The surface our binder covers is a pocket lined with arginines and histidines, with aromatic side chains around its rim. It belongs to SixA, a putative phosphohistidine phosphatase from Chlorobiaceae.

Here is the target: MKTLYLVRHAKSSWENALQSDFDRPLNERGLKSAPLMAELLKGKNVTPDMIVSSPANRAITTAGIFAGILGYPVEKIMQNMEIYTGRNSALLQIVQTLPDNCSSAVLFGHNPVMTDFSNFMTGEHLDNMVTCGVVRIDMDNCSWKDACERSGKLVWYEYPKKHE

And here is the starting helical minibinder: MEEEFEAVQEMESIMDEFAVINYKIEKALEKIEKEFPSEESDRFVAAVKAFMAIIRLPLRKVDNVLDAIEDRQERRERRRRRRNQ

Predicted starting complex, target first:
Amino acid sequence: MKTLYLVRHAKSSWENALQSDFDRPLNERGLKSAPLMAELLKGKNVTPDMIVSSPANRAITTAGIFAGILGYPVEKIMQNMEIYTGRNSALLQIVQTLPDNCSSAVLFGHNPVMTDFSNFMTGEHLDNMVTCGVVRIDMDNCSWKDACERSGKLVWYEYPKKHE
Amino acid sequence: MEEEFEAVQEMESIMDEFAVINYKIEKALEKIEKEFPSEESDRFVAAVKAFMAIIRLPLRKVDNVLDAIEDRQERRERRRRRRNQ
């Protein structure tokens, strides 16, 4: 049994038009919703074995907030640029190369690819993952390398507005 | 989710996608500056950077409008839930 969590980064700021998109930070709403959702995962007893994040500021900051609340060492968060620039095939490759001694992993990334990848993995038809939305996908595979299209089951989708 | 909230969330996703494309353009421009320095390439890079900066200006205002719509819907929904309990 492998469990994959997909997280779209929390809401980010558009206040600085001259700032590179890579460096765009979370806004005040995002800074409230990220700990809210991390506490939700903690209450569900989510203890990730591995966290992989886009290195973009808004994603890695969201991942750091989640890690702190979940008791995951922030310095162990893996960063992978392909989550920022890639599509389904890049995310699938990341999942397929996860170590098999990890039973659970959390990926922090961006739309539309987070929504698209969730639908790719599960065969579901989510229209849009909202900011700081979290999808749980369970795979009955013994190895991450066997992950493929429709190999996972959508267990739940949680987002801040359900819990505010 | 209500239709207005879904449209707001879809627009936010489109803005994110647009922003990632802008980042890729910026990185390509940095490569041009480094690998092919000349007055002509400098002017081209400056023009594209100015264009991208101009495009980014309205995104703040669009986001503010989307946030206002979302906040209004959240307040309506919380009031409705309280009345129905």

Nothing here has been assayed: every structure and every effect on binding is a model's prediction. Mutations are always in the binder, and each trial is compared with the parent, the best design so far.

We begin with D71N+E74M. Both acids, on the binder's second helix, form salt bridges with the target's Arg29. Applied to this binder, the pair is predicted to be about neutral, so the parent stays. Asn71 makes no steady contact, and Met74 rests against the target's Lys161. Those bridges look dispensable, or the new packing offsets their loss.

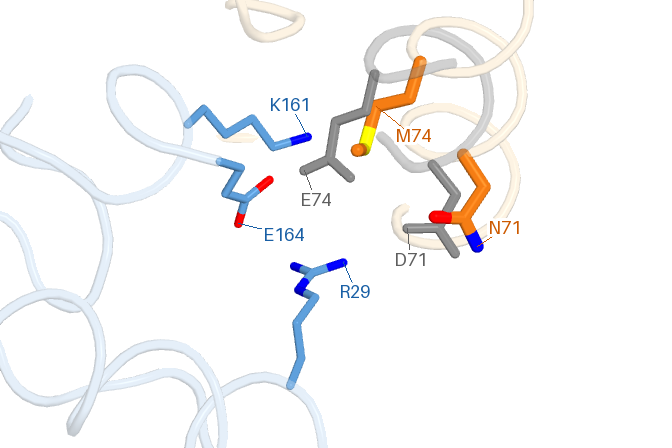
E74M+D71N, with old side chains gray, new ones orange, and target residues Arg29, Lys161 and Glu164 blue. Each close-up shows one of several predicted models, with close polar atoms joined by dashes; the text goes by what most predictions agree on, which may be fewer bonds.

Next is E12L+E17G+Y23W, on the first helix. Glu12 pairs with the target's Lys11, Glu17 touches its Pro112, and Tyr23 lies against its Phe22, Met81 and Tyr84. A note on this one: predicted binding goes down. The model cannot place the variant reliably. Lost charge, a helix-loosening glycine or the larger ring could each be responsible.

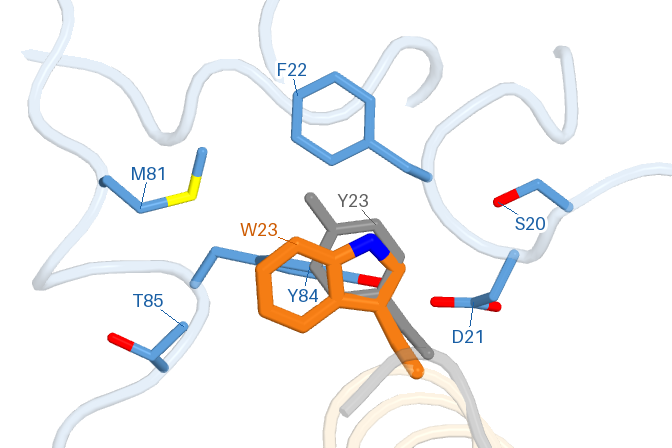
Y23W, with target residues Phe22, Met81 and Tyr84.

In A19V+D71A, Ala19 sits against the target's Trp14 and Asp21, while Asp71 pairs with its Arg29. My one-word summary of the prediction would be worse. No dependable pose emerges. Since losing Asp71 was tolerated earlier, I suspect valine crowds position 19.

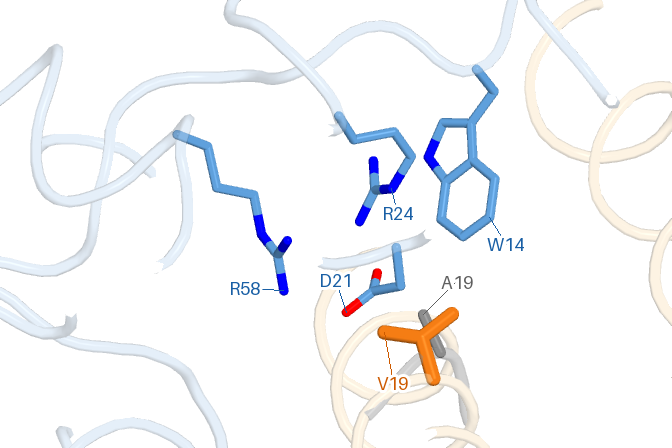
A19V, with target residues Trp14 and Asp21.

D16I+A19L changes that alanine along with Asp16, which bridges the target's Arg8, Arg24 and Arg58 and hydrogen-bonds to its His9. Seemingly, the computed affinity is lower than the parent's. The placement is uncertain, but isoleucine would leave those arginines without their acidic partner.

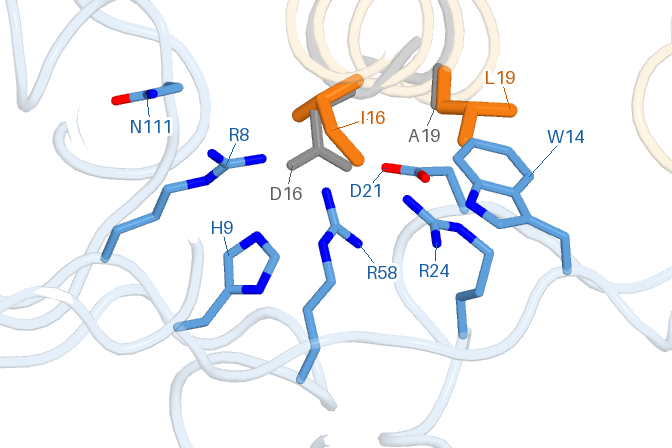
D16I+A19L laid onto the parent's pose, with target residues Arg8, Trp14 and Arg58.

D16E+V20I changes the same aspartate and Val20, which touches the target's Tyr84. Predicted binding strength seems far higher, and this becomes the parent. Glu16 keeps the target's Arg8, Arg58 and His9, gives up Arg24, and gains His110 and the backbone of Asn111. Ile20 touches both Tyr84 and His110. The longer acid probably reaches further into a pocket suited to phosphate, though the mutations share the credit.

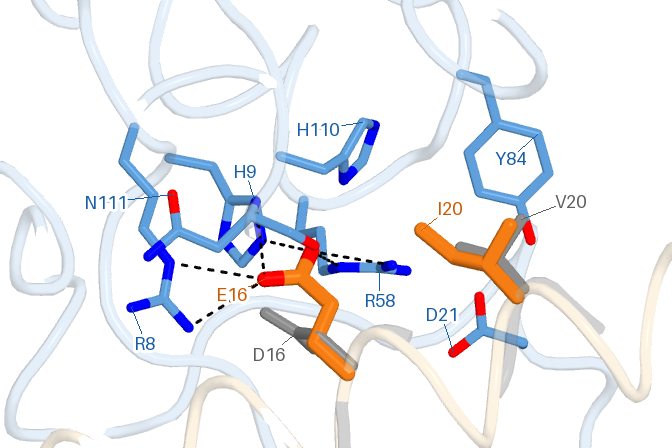
D16E+V20I, with target residues Arg8, Arg58, Tyr84 and His110.

Now take E16Q+L59G+D67S. Glu16 occupies the pocket, while on the second helix Leu59 leans on the target's Trp14 and Asp67 pairs with its Lys11. These mutations are predicted to be very detrimental. The binder shifts, and Gln16 trades the pocket contacts for a hydrogen bond to the backbone of the target's Tyr84. Gly59 only grazes Trp14, and Ser67 hydrogen-bonds to Lys11. Lost charge and lost packing may both matter.

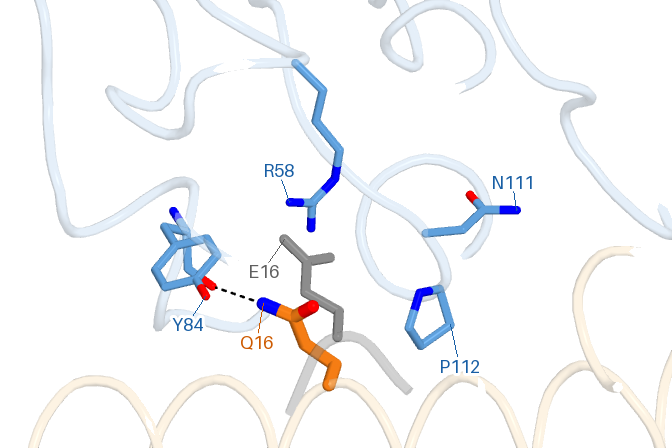
E16Q, with the parent laid onto the new pose, and target residues Arg58 and Tyr84.

E16P+E70D alters the pocket glutamate and Glu70, which bridges the target's Lys11 and Arg29. Here, modelled binding goes down sharply. There is no trustworthy pose, but proline would be expected both to remove the pocket's counter-charge and to distort the helix.

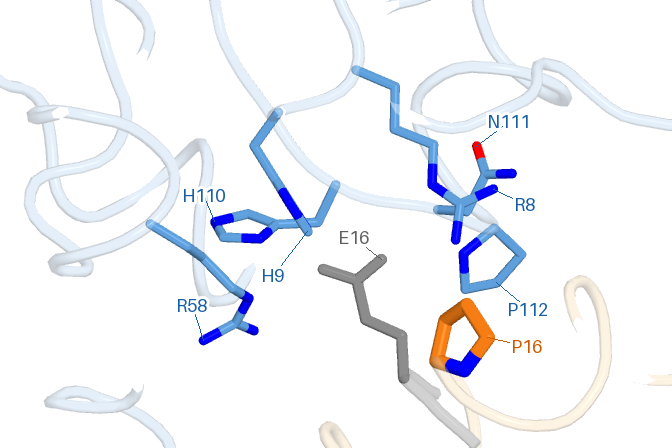
E16P, with target residues Arg8, Arg58 and His110.

In I20L+L59V, Ile20 touches the target's Tyr84 and His110, and Leu59 its Trp14. I'd sum up the prediction as much worse. Val59 still meets Trp14, but Leu20 loses His110, and the binder's Glu16 loses its packing there and its bond to the target's Asn111 backbone. Isoleucine's shape may help seat the neighboring acid.

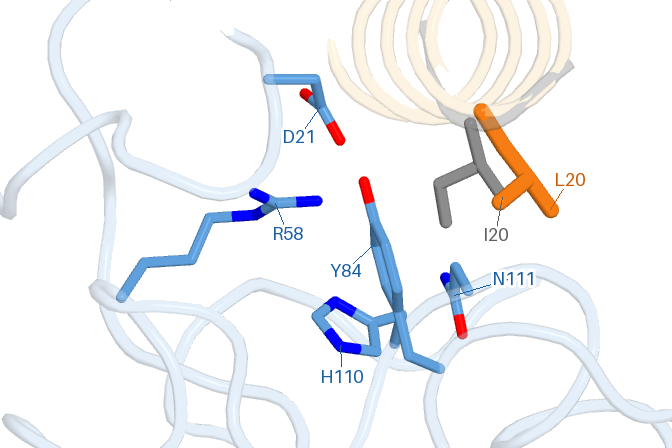
I20L, with target residues Tyr84 and His110.

E12W+Y23V replaces the partner of the target's Lys11 and the ring lying on its Phe22, Met81 and Tyr84. The predicted affinity appears far below the parent's. The model settles on no clear arrangement. Valine is plausibly too small for that hydrophobic patch, and tryptophan cannot supply a salt bridge.

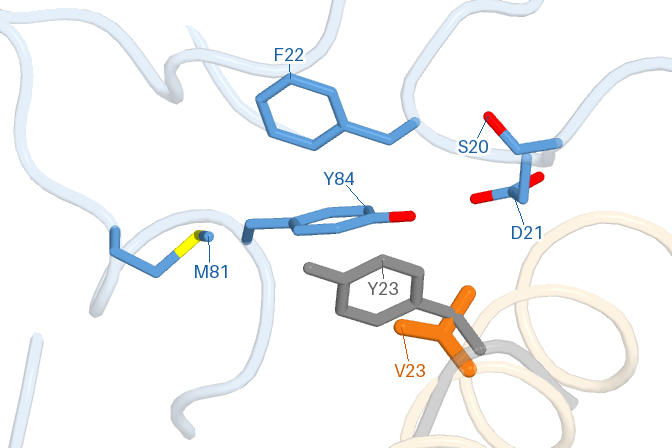
Y23V, with target residues Phe22, Met81 and Tyr84.

E16L+R60Q changes the pocket acid and Arg60, which rests on the target's Trp14 and Glu15. Computed binding strength seems much lower. The pose is unreliable, though a hydrocarbon among the pocket's arginines would be a poor chemical match.

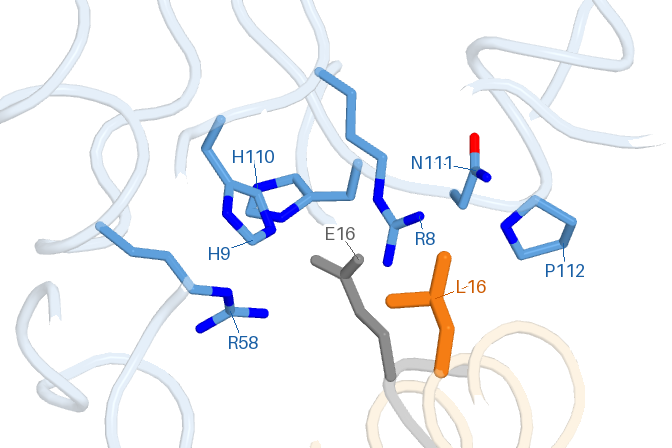
E16L laid onto the parent's pose, with target residues Arg8, Arg58 and His110.

Then comes Y23R+L57I+D67A. Tyr23 covers the hydrophobic patch, Leu57 has no steady target contact, and Asp67 pairs with the target's Lys11. The combination is predicted to be strongly detrimental. With no credible pose, I can only suggest that arginine suits the patch poorly, or that the lost bridge matters.

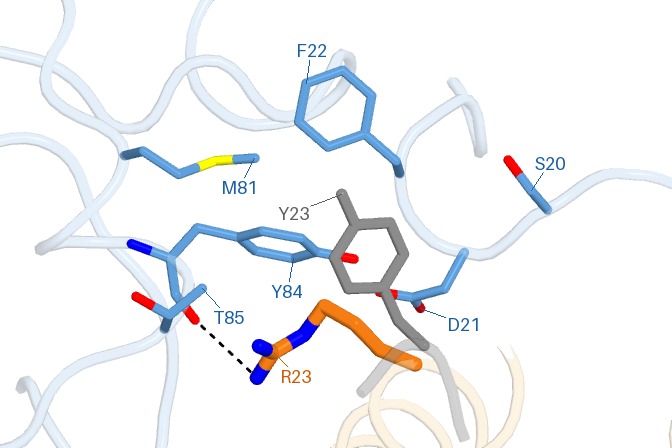
Y23R, with target residues Phe22, Met81 and Tyr84.

F5Y+Q9E+S13T lies early in the first helix. On the target, Phe5 touches Lys161, Gln9 touches Val130, and Ser13 hydrogen-bonds to Asn111 and Asn128. Predicted binding goes up, and all three carry forward. Tyr5 adds the target's Tyr159. Glu9 bridges its Arg8 and Lys11 and hydrogen-bonds to Thr131, while Thr13 adds Arg8 and Pro112. A second acid beside the basic pocket is an appealing explanation, but no mutation is tested alone.

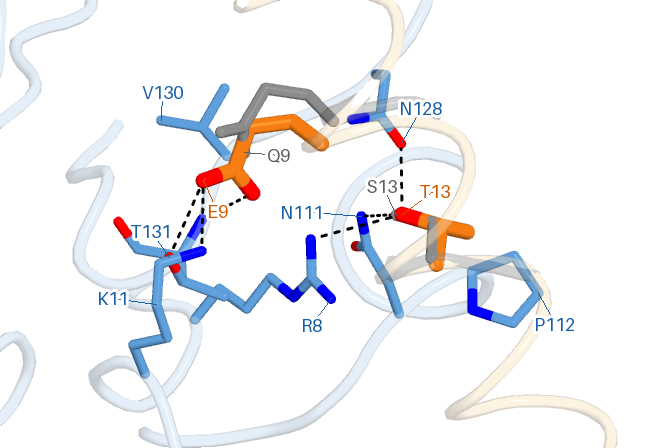
S13T+Q9E, with target residues Arg8, Lys11, Pro112 and Thr131.

In M15L+A19N, both original residues touch the target's Trp14, and Ala19 also meets its Asp21. In a word, the forecast is worse, and by a lot. The replacements keep those partners, and only distant contacts with the target's Tyr159 and Asn128 disappear. Crowding is possible, but the contacts don't explain a drop this large.

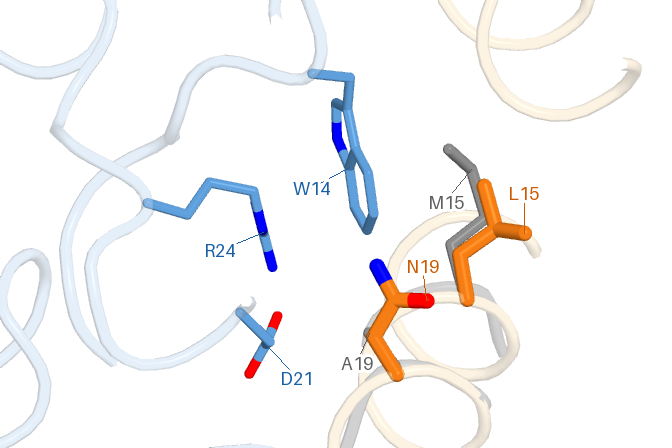
A19N+M15L, with target residues Trp14, Asp21 and Arg24.

Y23F+D63Q changes the tyrosine on the hydrophobic patch and Asp63, which lies against the target's Trp14. Seemingly, the modelled affinity is lower. Phe23 keeps the patch, and Gln63 adds a hydrogen bond to Trp14, although the binder's Asp67 loses a bridge it now makes to the target's Arg29. The cause is unclear.

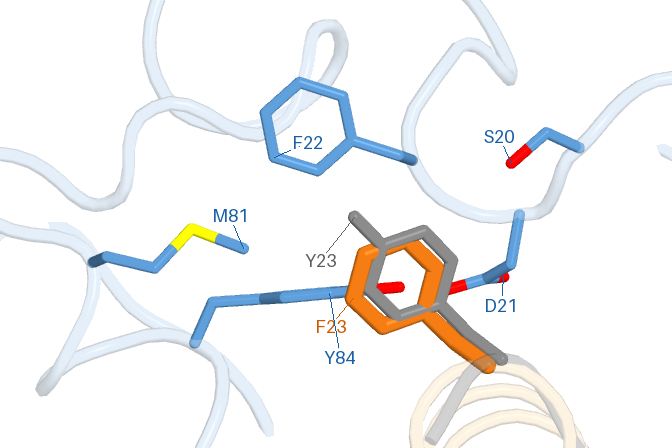
Y23F, with target residues Phe22, Met81 and Tyr84.

With A19L+R56L, we change the alanine beside the target's Trp14 and Asp21, and Arg56, which hydrogen-bonds to its Ala17 backbone. Expected binding strength is far below the parent's. Leu19 keeps its neighbors, but Leu56 makes no steady contact. Either the lost bond or the added bulk could be costly.

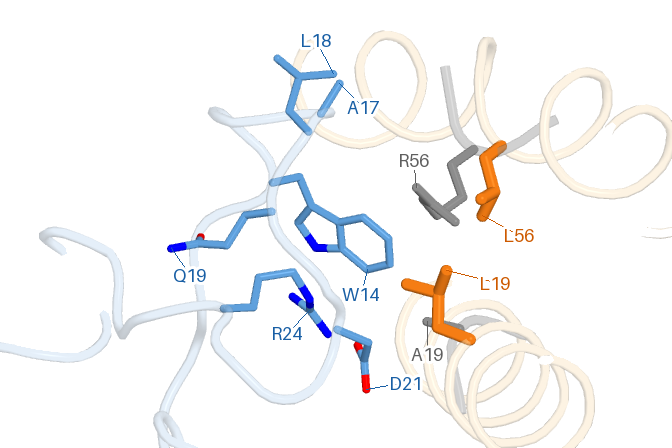
A19L+R56L, with target residues Trp14, Ala17 and Asp21.

In L59Y+R60H+E70R, Leu59 touches the target's Trp14, Arg60 now pairs with its Glu15, and Glu70 bridges its Lys11 and Arg29. The set is predicted to be detrimental. Tyr59 and His60 both touch Trp14, but the Glu15 bridge goes, Arg70 faces the like-charged Arg29, and the binder's Glu9 loses both salt bridges. Poorer charge matching seems a likely cause.

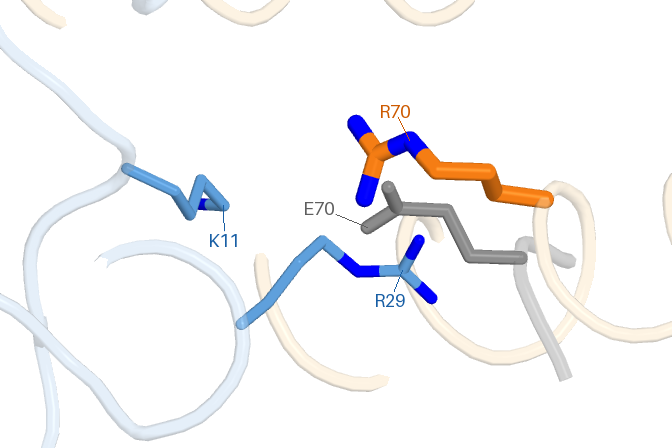
E70R, with target residues Lys11 and Arg29.

A53I+R60K changes Ala53, which just brushes the target's Leu18, and the arginine paired with its Glu15. Predicted binding goes up, and both mutations are kept. Ile53 still only brushes Leu18 and Lys60 preserves the bridge, so the contacts leave the gain unexplained.

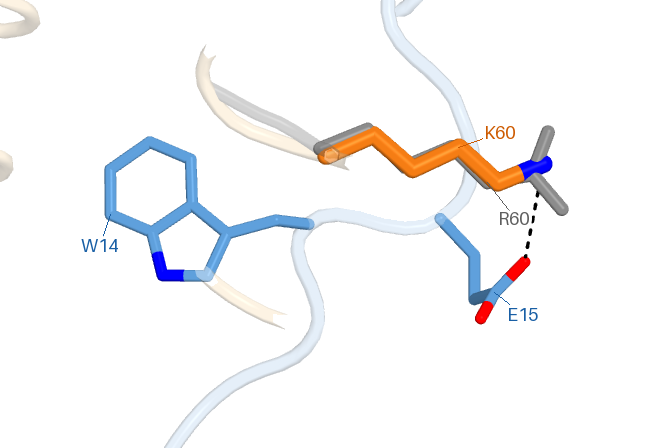
R60K, with target residues Trp14 and Glu15.

That makes the overall best design F5Y+Q9E+S13T+D16E+V20I+A53I+R60K, confidently placed and predicted to bind far better than the start.

Its sequence is: MEEEYEAVEEMETIMEEFAIINYKIEKALEKIEKEFPSEESDRFVAAVKAFMIIIRLPLKKVDNVLDAIEDRQERRERRRRRRNQ

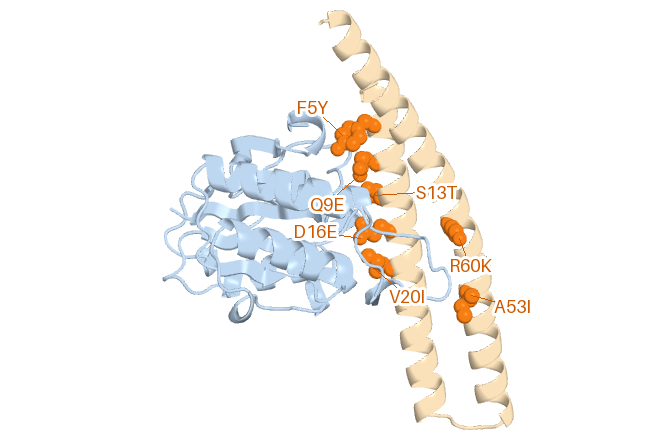
The final complex, target pale blue and binder pale orange, with side chains that differ from the start as orange spheres.

So what does this target want? The predictions favor glutamate at binder position 16, reaching the target's Arg8, Arg58, His9 and His110, with isoleucine at 20 beside it. Glutamate at 9 and threonine at 13 extend the polar network, and tyrosine at 5 lies on the target's Tyr159 and Lys161. Around the rim, they favor tyrosine at 23 on the hydrophobic patch, and Met15, a small Ala19 and Leu59 against the target's Trp14. On the second helix, they favor Arg56 for the target's Ala17 backbone, a positive charge at 60 for its Glu15, and an acid at 70 for its Lys11 and Arg29.

They argue against an uncharged residue at 16, anything larger at 19, replacing Tyr23, or a positive charge facing the target's Arg29. Because the mutations always come in groups, each of these preferences remains an inference.